The target is a DUF6705 domain-containing protein from Bacteroidaceae.

Target sequence: MKRIEFVLCLFFISTVSFAQKEIAPTKNLDAYIGTWMYQSNDTIFKIVLKKGYAEDQHMIINGLMGGYFLSVKGIIVENYFSIRDTIWHLDKKKGTQDFSIWASNNATSLDYIDPNRVGVLFYDQRKKHFGGKGILGGKILLLSSDKIRWHLDEKLGLALEEPDEYTELIGFSVPSDVIMTKEKEQ

Starting nanobody, numbered sequentially along the chain: QVKLQESGGGLVQPGESLTLSCAVSVRFFGLYALGWYRQAPGKQREMVASIYNGGSTVYLDSVKGRFTVSRDNTKNTVKLQMNSLKPEDTAIYYCNARLFTRGGSDEYWGQGTQVTVSS

Here is the predicted structure of the unmutated complex.
Amino acid sequence: MKRIEFVLCLFFISTVSFAQKEIAPTKNLDAYIGTWMYQSNDTIFKIVLKKGYAEDQHMIINGLMGGYFLSVKGIIVENYFSIRDTIWHLDKKKGTQDFSIWASNNATSLDYIDPNRVGVLFYDQRKKHFGGKGILGGKILLLSSDKIRWHLDEKLGLALEEPDEYTELIGFSVPSDVIMTKEKEQ
Amino acid sequence: QVKLQESGGGLVQPGESLTLSCAVSVRFFGLYALGWYRQAPGKQREMVASIYNGGSTVYLDSVKGRFTVSRDNTKNTVKLQMNSLKPEDTAIYYCNARLFTRGGSDEYWGQGTQVTVSS
């Protein structure tokens, strides 16, 4: 009688030992969600940020997926606002991501996570820094509930060990250091 | 060319400690997720410990509390402190580095270092 229950318990214990993915700590990501705009003279620059995550077999990293819009003298130059996929698969299985902005504030093992700062990986669609592997040195500073500072640095990218260097591209196709204001939702 | 060089393996007795080190020859070390994998004879390679570029760590359940992974971004090294070693920890230990890109990741392996815990 009791042996059947014992066998079921053993199978249950075995299945419960299935490894779960670890979740990297982040702070205050919801405050960055939305559309942010900079306007000066005849230039309109917008970014859109949505909640998403990056993952592999072992880890989930919450973050923001984003795109951007640029208009100059009333002419749309770039429009990459459409983000279809909010999951970044880190394990080489598939390259279908269409974001041009990834941002998160995952901490190092020694660190405090600043809720008012996210690091930015940026894919300039007209200036393909580091062969299109992107710029990692960007950041967004949350200044208030409706203002951010958008800052890019072209000297920190994903360009790696190459005897055939990428020609370093100076500057960006978008404003690289501006205060942006949150747009009201439509 | 990305190169990974492990060191610190050897023969020890149960209950002893070892520190594995891996020198990673890359330009932007802080962008890489680093890890240690092991393969015992006749078994598949398994993840032992990983440390991501944000500093978060993951461990194989059987080594939690005994092993500690760490990274030094100024020396481009990743280390595995292995305490309370057991015979079942005997394996070749491999250093691993991954750089995440929008199209997936680039992955690199060291040559391995032998750890033997004699009974």

All structures and outcomes here are computed, and no experiment backs what is said about binding.

The first step pairs R27K in CDR1 with G54F in CDR2, and predicted affinity rises over the starting design. The binder's Arg27 only grazes target Glu161 and Glu168, and Lys27 is just as peripheral, brushing Leu160 and Tyr166. Position 54 changes more. The glycine makes a backbone hydrogen bond with target Thr108, whereas the phenylalanine lays its ring against target Trp102, Asn106, Gly119 and Leu136.

The pose shifts as well. The binder's Phe28 reaches target Tyr166 and its framework Lys64 forms a salt bridge with target Glu22, while its Thr101 settles against target Lys133, which loses a salt bridge to binder Asp106. Covering a largely nonpolar patch with a ring is the likeliest source of the gain, though the substitutions are not tested separately. Both carry forward, and this design becomes the reference.

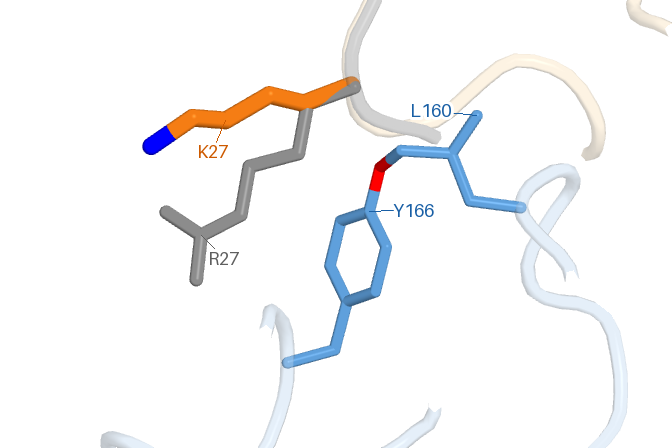
R27K near target Leu160 and Tyr166, with the old binder laid onto the new pose, the old side chain in gray, the new one in orange and target residues in blue. Here and below, any dashes link polar atoms that lie close in one sampled model; a bond that most other predictions lack is treated as absent in the text.

With N53F, also in CDR2, the nanobody is predicted to bind more tightly than the reference. Its Asn53 makes only glancing contact with target Leu136, but Phe53 packs against target Trp88. An aromatic ring probably suits these hydrophobic neighbours better than a small amide that prefers water. The binder's Phe28 gives up its contact with target Tyr166, evidently at a tolerable cost. Phe53 joins the reference.

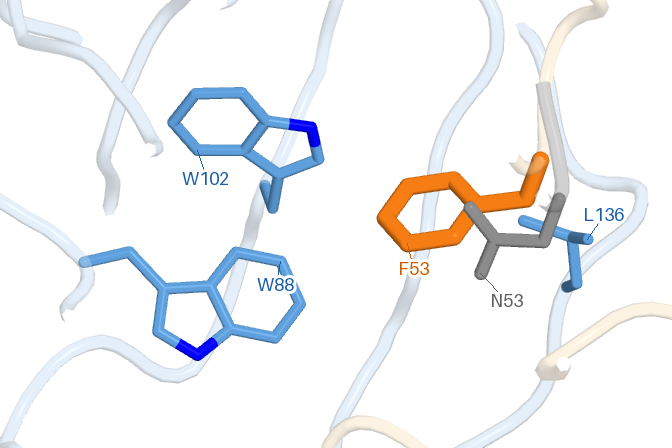
N53F with target Trp88, Trp102 and Leu136.

F29M, in CDR1, is predicted to diminish binding sharply. The binder's Phe29 hardly meets the target, just skimming Gly157, and Met29 actually gains packing against target Leu156. But the pose shifts, and although binder Tyr32 reaches target Leu90, CDR1 loses contacts it has in the reference: the salt bridge from Lys27 to target Glu165, and the packing of Phe28 on target Phe130 and Lys133. I would infer that the Phe29 ring shapes the loop and positions its neighbours, which a flexible methionine does less well. Phe29 stays.

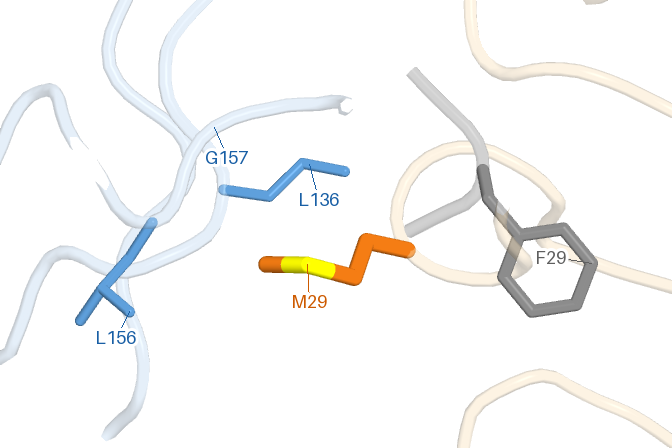
F29M with target Leu136, Leu156 and Gly157.

Further along CDR1 comes Y32L, and predicted binding is weaker. In the reference, binder Tyr32 has no persistent contact with the target, and Leu32 merely brushes target Leu158. The differences lie elsewhere. Binder Phe54 gains a backbone hydrogen bond with target Ala107, but Lys27 loses target Glu165, Tyr52 comes off target Ile61, and Ser56 loses its hydrogen bond to target Asn106. The tyrosine may help organise the binding loops from within the nanobody, and it is retained.

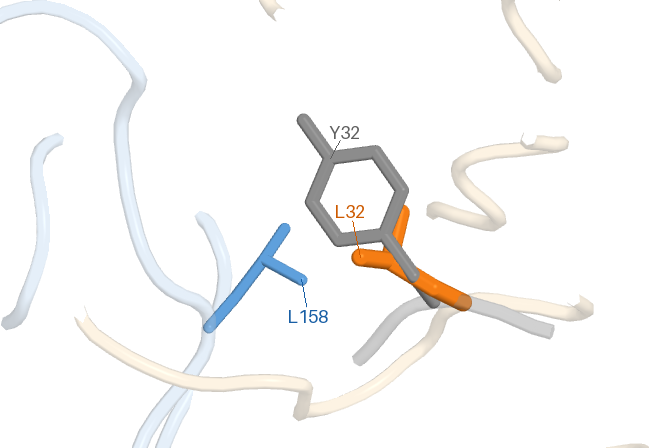
Y32L with target Leu158.

The next step combines G30F in CDR1 with S105P in CDR3, and predicted affinity falls steeply. The nanobody adopts a different pose. Its Gly30 lies lightly against target Leu136 and Gly157, while Phe30 ends up just within reach of target Asn106, Ala107 and Thr108. Its Ser105 hydrogen-bonds to the backbone of target Leu90, while Pro105 sits against target Tyr166 instead. Proline has no hydroxyl to make that bond, and a bulky residue in place of glycine could crowd or reshape CDR1. Either might dislodge the binder, and neither is kept.

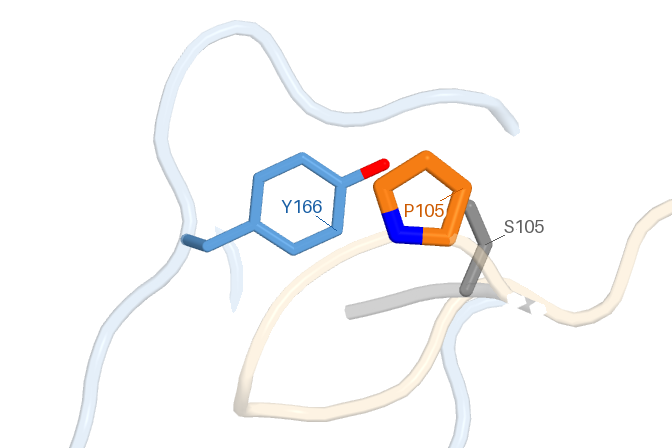
S105P near target Tyr166, with the old binder laid onto the new pose.

When L31I in CDR1 is made together with G103R in CDR3, predicted affinity decreases. The binder's Leu31 rests on target Lys133 and Leu136, whereas Ile31 meets target Trp88 and Leu121. Binder Phe54 picks up target Ile61, but the contacts of Lys27 and Phe28 with target Glu165, Phe130 and Lys133 disappear. At the CDR3 tip, Gly103 skirts target Lys93, Lys94 and Gly95, and Arg103 only grazes Gly95. Isoleucine's branching near the backbone may reposition CDR1, and arginine brings positive charge toward a lysine-rich target loop. The two effects cannot be separated, and the reference stands.

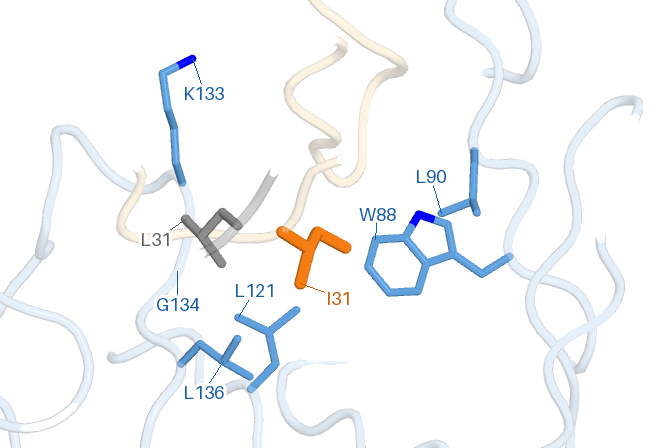
L31I with target Trp88, Leu121, Lys133 and Leu136.

L31P on its own makes predicted binding much weaker. The packing of binder Leu31 on target Lys133 and Leu136 goes, and Pro31 finds no lasting partner. Binder Phe29 and Phe53 move onto target Leu136, and Tyr32 onto target Leu90, but Phe53 leaves target Trp88 and Phe54 leaves target Gly119 and Leu136. Proline is short and constrains the backbone, so it probably both vacates the leucine's site and disturbs the CDR2 rings alongside. Leu31 remains.

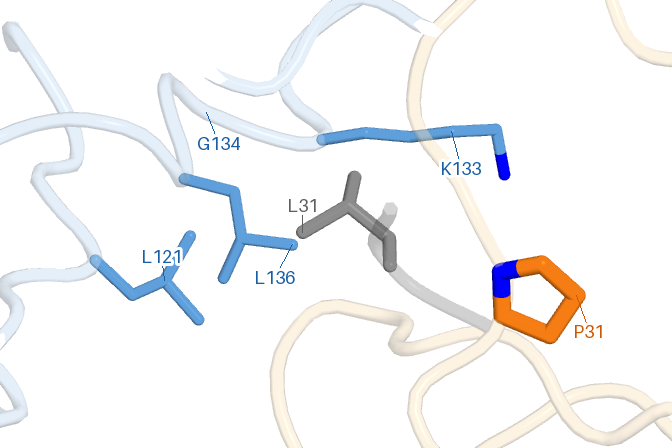
L31P with target Leu121, Lys133, Gly134 and Leu136.

Y52A in CDR2 and F100M in CDR3 are then introduced together, and they are predicted to diminish binding greatly. The complex can no longer be placed reliably, so only the old contacts are informative. The binder's Tyr52 hydrogen-bonds to target Asp56 and packs against Asp56, Met59 and Ile61, a combination of polar and nonpolar work that alanine cannot supply. Its Phe100 covers target Leu90, where methionine would be hydrophobic but less rigid. Losing the tyrosine looks the more drastic change, but the pair cannot establish that. Both are discarded.

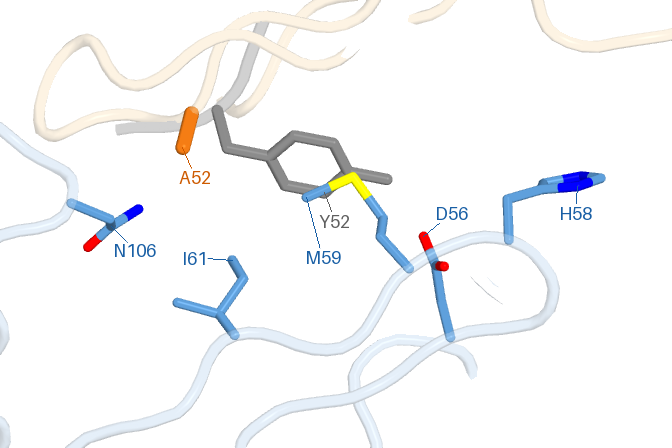
Y52A with target Asp56, His58, Met59 and Ile61.

A design carrying F29D and F100Y is predicted to bind far more weakly than the reference. Binder Tyr100 lies on target Leu90 just as Phe100 does, and Asp29 presses on target Leu136, a poor partner for a carboxylate, where Phe29 only skims Gly157. The pose shifts, bringing binder Leu31, Phe53 and Phe54 onto target Trp88, Ile61 and Ala24, respectively. Meanwhile Lys27 and Phe28 lose the same contacts as with F29M. That resemblance points toward the missing Phe29 ring, without clearing the added hydroxyl at position 100. Neither substitution carries forward.

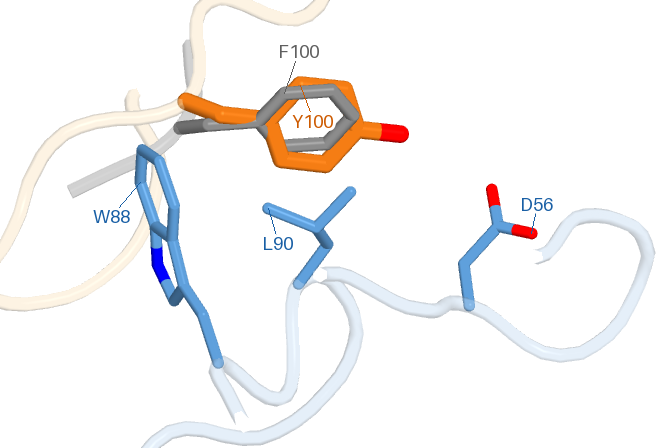
F100Y with target Asp56, Trp88 and Leu90.

S56N, in CDR2, is predicted to boost binding. The binder's Ser56 packs on target Asn106 and hydrogen-bonds to it and to the backbone of Ala107. Asn56 gives these up and rests against target Ala24. Nearby, binder Phe54 gains packing on target Ala103 and its own backbone hydrogen bond with Ala107. The benefit may therefore be indirect, with the asparagine letting CDR2 seat its phenylalanine more snugly. This design is the new reference.

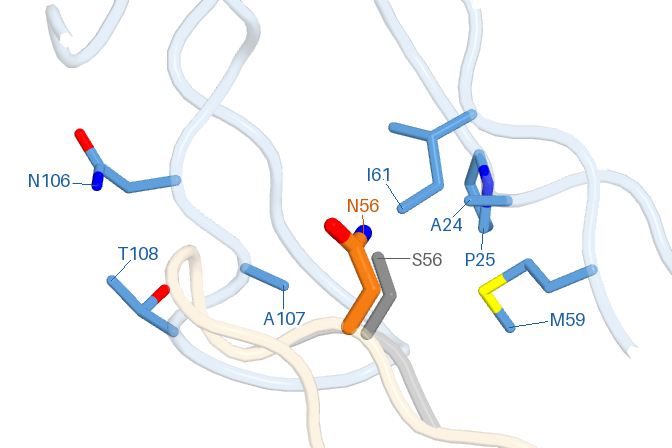
S56N with target Ala24, Asn106 and Ala107.

F29M is tried again on this background, and predicted affinity falls a long way. Here binder Phe29 has no stable target contact, and Met29 only brushes target Leu136, Gly157 and Leu158. The pose shifts, with binder Tyr32 reaching target Asp56 and Leu90, and Phe54 replacing Tyr52 on target Ile61. Once more Lys27 loses target Glu165 and Phe28 loses target Phe130. The repetition supports a structural role for Phe29, which is kept.

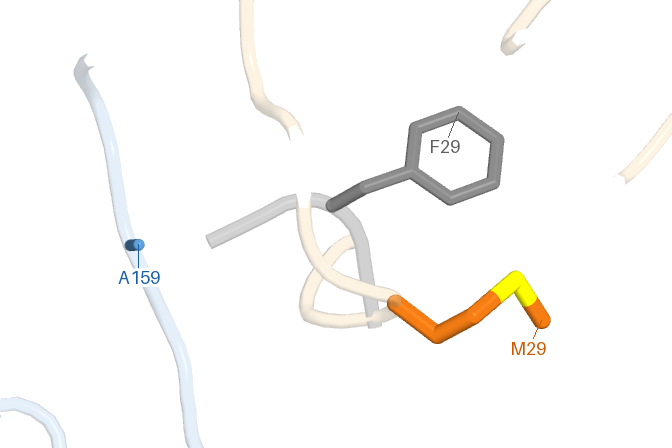
F29M with target Ala159.

Y32L is also repeated, and the design is predicted to bind much more weakly than the reference. Neither Tyr32 nor Leu32 holds a contact with the target, so direct interactions do not explain it. Binder Leu31 gains target Leu121 and Phe54 gains target Asn106, but Tyr52 again leaves target Ile61, and Phe54 loses the contacts with target Ala103 and Ala107 that arrived with S56N. Tyr32 seems to help keep CDR2 in place, and it stays.

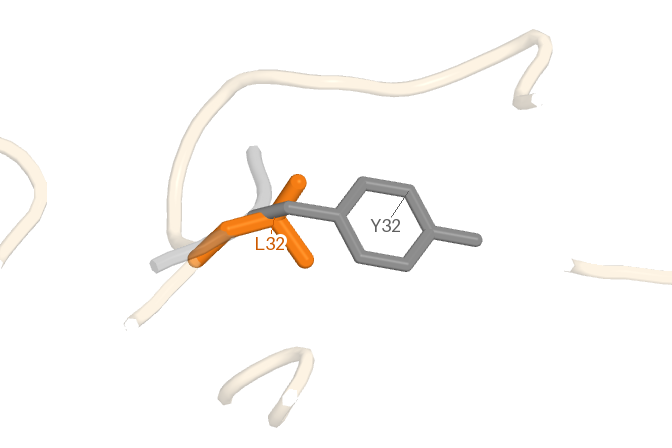
Y32L, with no target residue close enough to be drawn.

With F100R in CDR3, predicted affinity decreases drastically. The binder's Phe100 packs on target Leu90, whereas the arginine variant yields no trustworthy pose. Plausibly, a charged side chain is a poor cover for that leucine, especially with target Lys92, Lys93 and Lys94 in the same loop. The reference keeps Phe100.

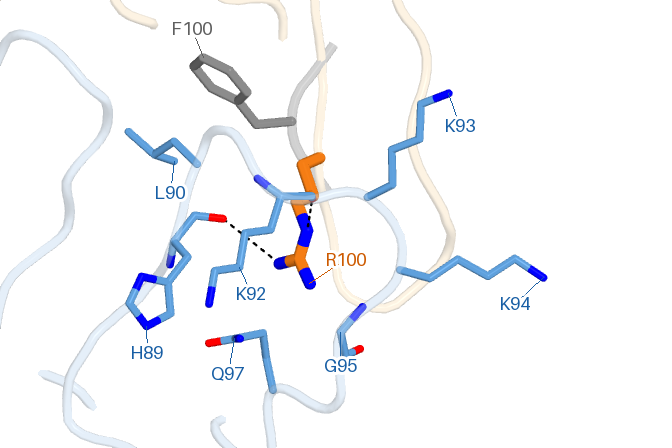
F100R with target Leu90, Lys92, Lys93 and Lys94.

R102S, also in CDR3, leaves predicted binding far weaker. The binder's Arg102 lies along target Thr96, Gln97, Phe99 and Tyr123, pairs its backbone with that of Gln97, and hydrogen-bonds to the backbone of Phe99. Ser102 scarcely reaches target Gly95 and Gln97. The pose shifts and CDR2 loosens too, with Tyr52, Asn56 and Val58 losing their packing on target Asp56, Ala24 and His58, respectively. Arginine appears to anchor the binder through its length and hydrogen bonding rather than a salt bridge, and it is retained.

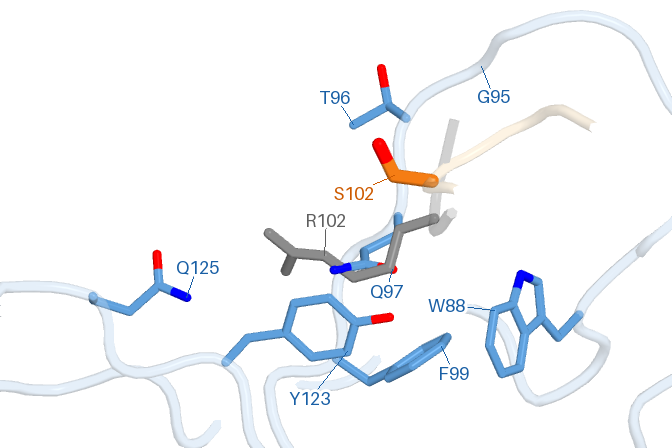
R102S with target Gly95, Thr96, Gln97, Phe99 and Tyr123.

Back in CDR1, L31N is predicted to diminish binding substantially. The binder trades the packing of Leu31 on target Leu136 for a hydrogen bond from Asn31 to the backbone of target Lys133. Its Asn56 also gains a hydrogen bond to target Asn106, but Phe54 slips off target Ala103 and Ser104. The new polar bonds apparently do not repay the lost packing, and Leu31 stays.

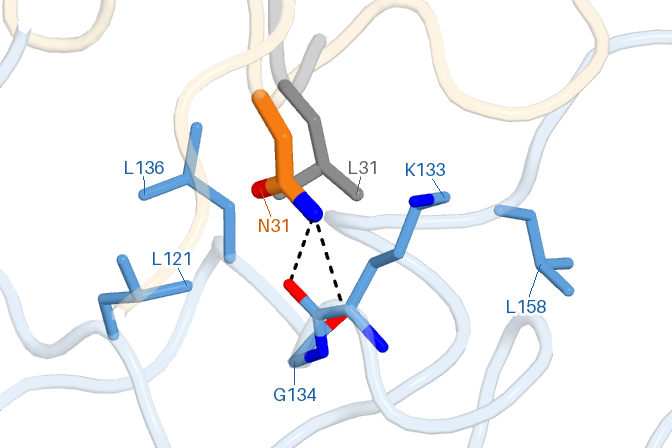
L31N with target Leu121, Lys133 and Leu136.

When L31N is paired with G103D, predicted affinity again falls far below the reference. This time binder Asn31 does rest on target Leu136, as Leu31 does, though an amide is a poorer match for it. The binder's Gly103 makes a backbone hydrogen bond with target Lys94, while Asp103 only skirts target Lys93 through Thr96 despite its complementary charge. Binder Phe54, Thr101 and Arg102 make new contacts with target Asn106, Lys133 and Tyr123, respectively, but Lys27 loses target Glu165, Phe53 loses target Trp88 and Phe54 loses target Ala103. Since L31N alone is already very costly, we learn only that Asp103 does not rescue it. Neither is kept.

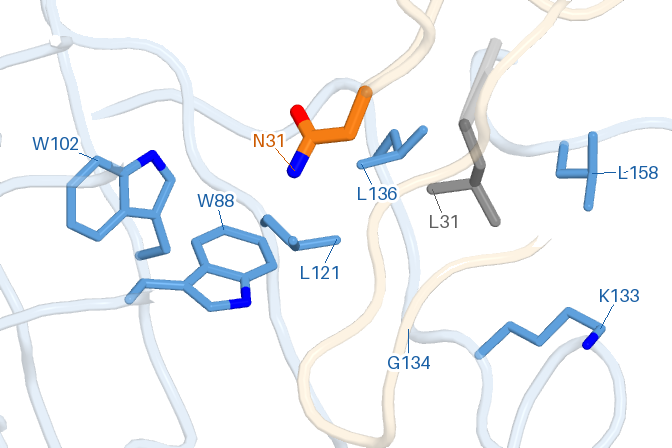
L31N with target Trp88, Leu121, Lys133 and Leu136.

The best design overall carries R27K, N53F, G54F and S56N. It has a confidently modelled interface and is predicted to bind far more tightly than the starting nanobody.

Final sequence: QVKLQESGGGLVQPGESLTLSCAVSVKFFGLYALGWYRQAPGKQREMVASIYFFGNTVYLDSVKGRFTVSRDNTKNTVKLQMNSLKPEDTAIYYCNARLFTRGGSDEYWGQGTQVTVSS

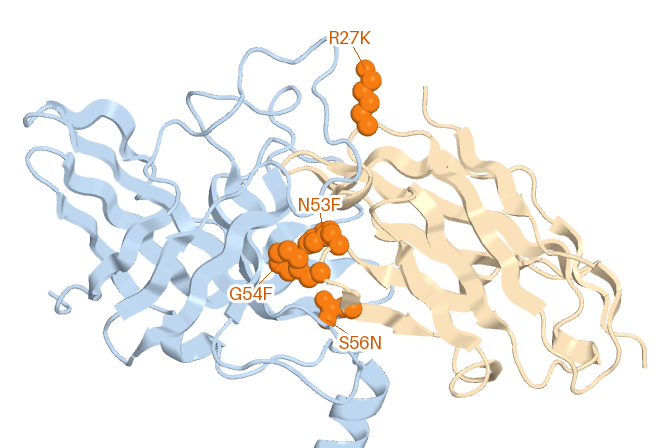
The whole final complex, with the target in pale blue, the binder in pale orange and the side chains that differ from the start as orange spheres.

Against this target, the predictions favor hydrophobic cover around its Trp88 and Leu136. The binder supplies this with Phe53 on both residues, Leu31 on Leu136, and Phe54 spanning target Ala103, Ser104, Gly119, Val120 and Leu136, apparently helped by binder Asn56. Target Asp56 takes a hydrogen bond from binder Tyr52 and a salt bridge from Arg98, while the tyrosine ring covers target Met59 and Ile61. In CDR3, the models favor a nonpolar ring at position 100 on target Leu90 and a long arginine at 102 along target Gln97, Phe99 and Tyr123, with Gly103 and Ser105 bonding to the target's backbone. Binder Lys27 and Lys64 pair with target Glu165 and Glu22, and Phe28 covers target Phe130 and Lys133, though the individual worth of these contacts is untested.

The predictions argue against proline or asparagine at binder position 31, arginine at 100 and a short serine at 102. They also favor keeping the binder's Phe29 and Tyr32, which hardly contact the target but seem to hold the loops in the shape it accepts.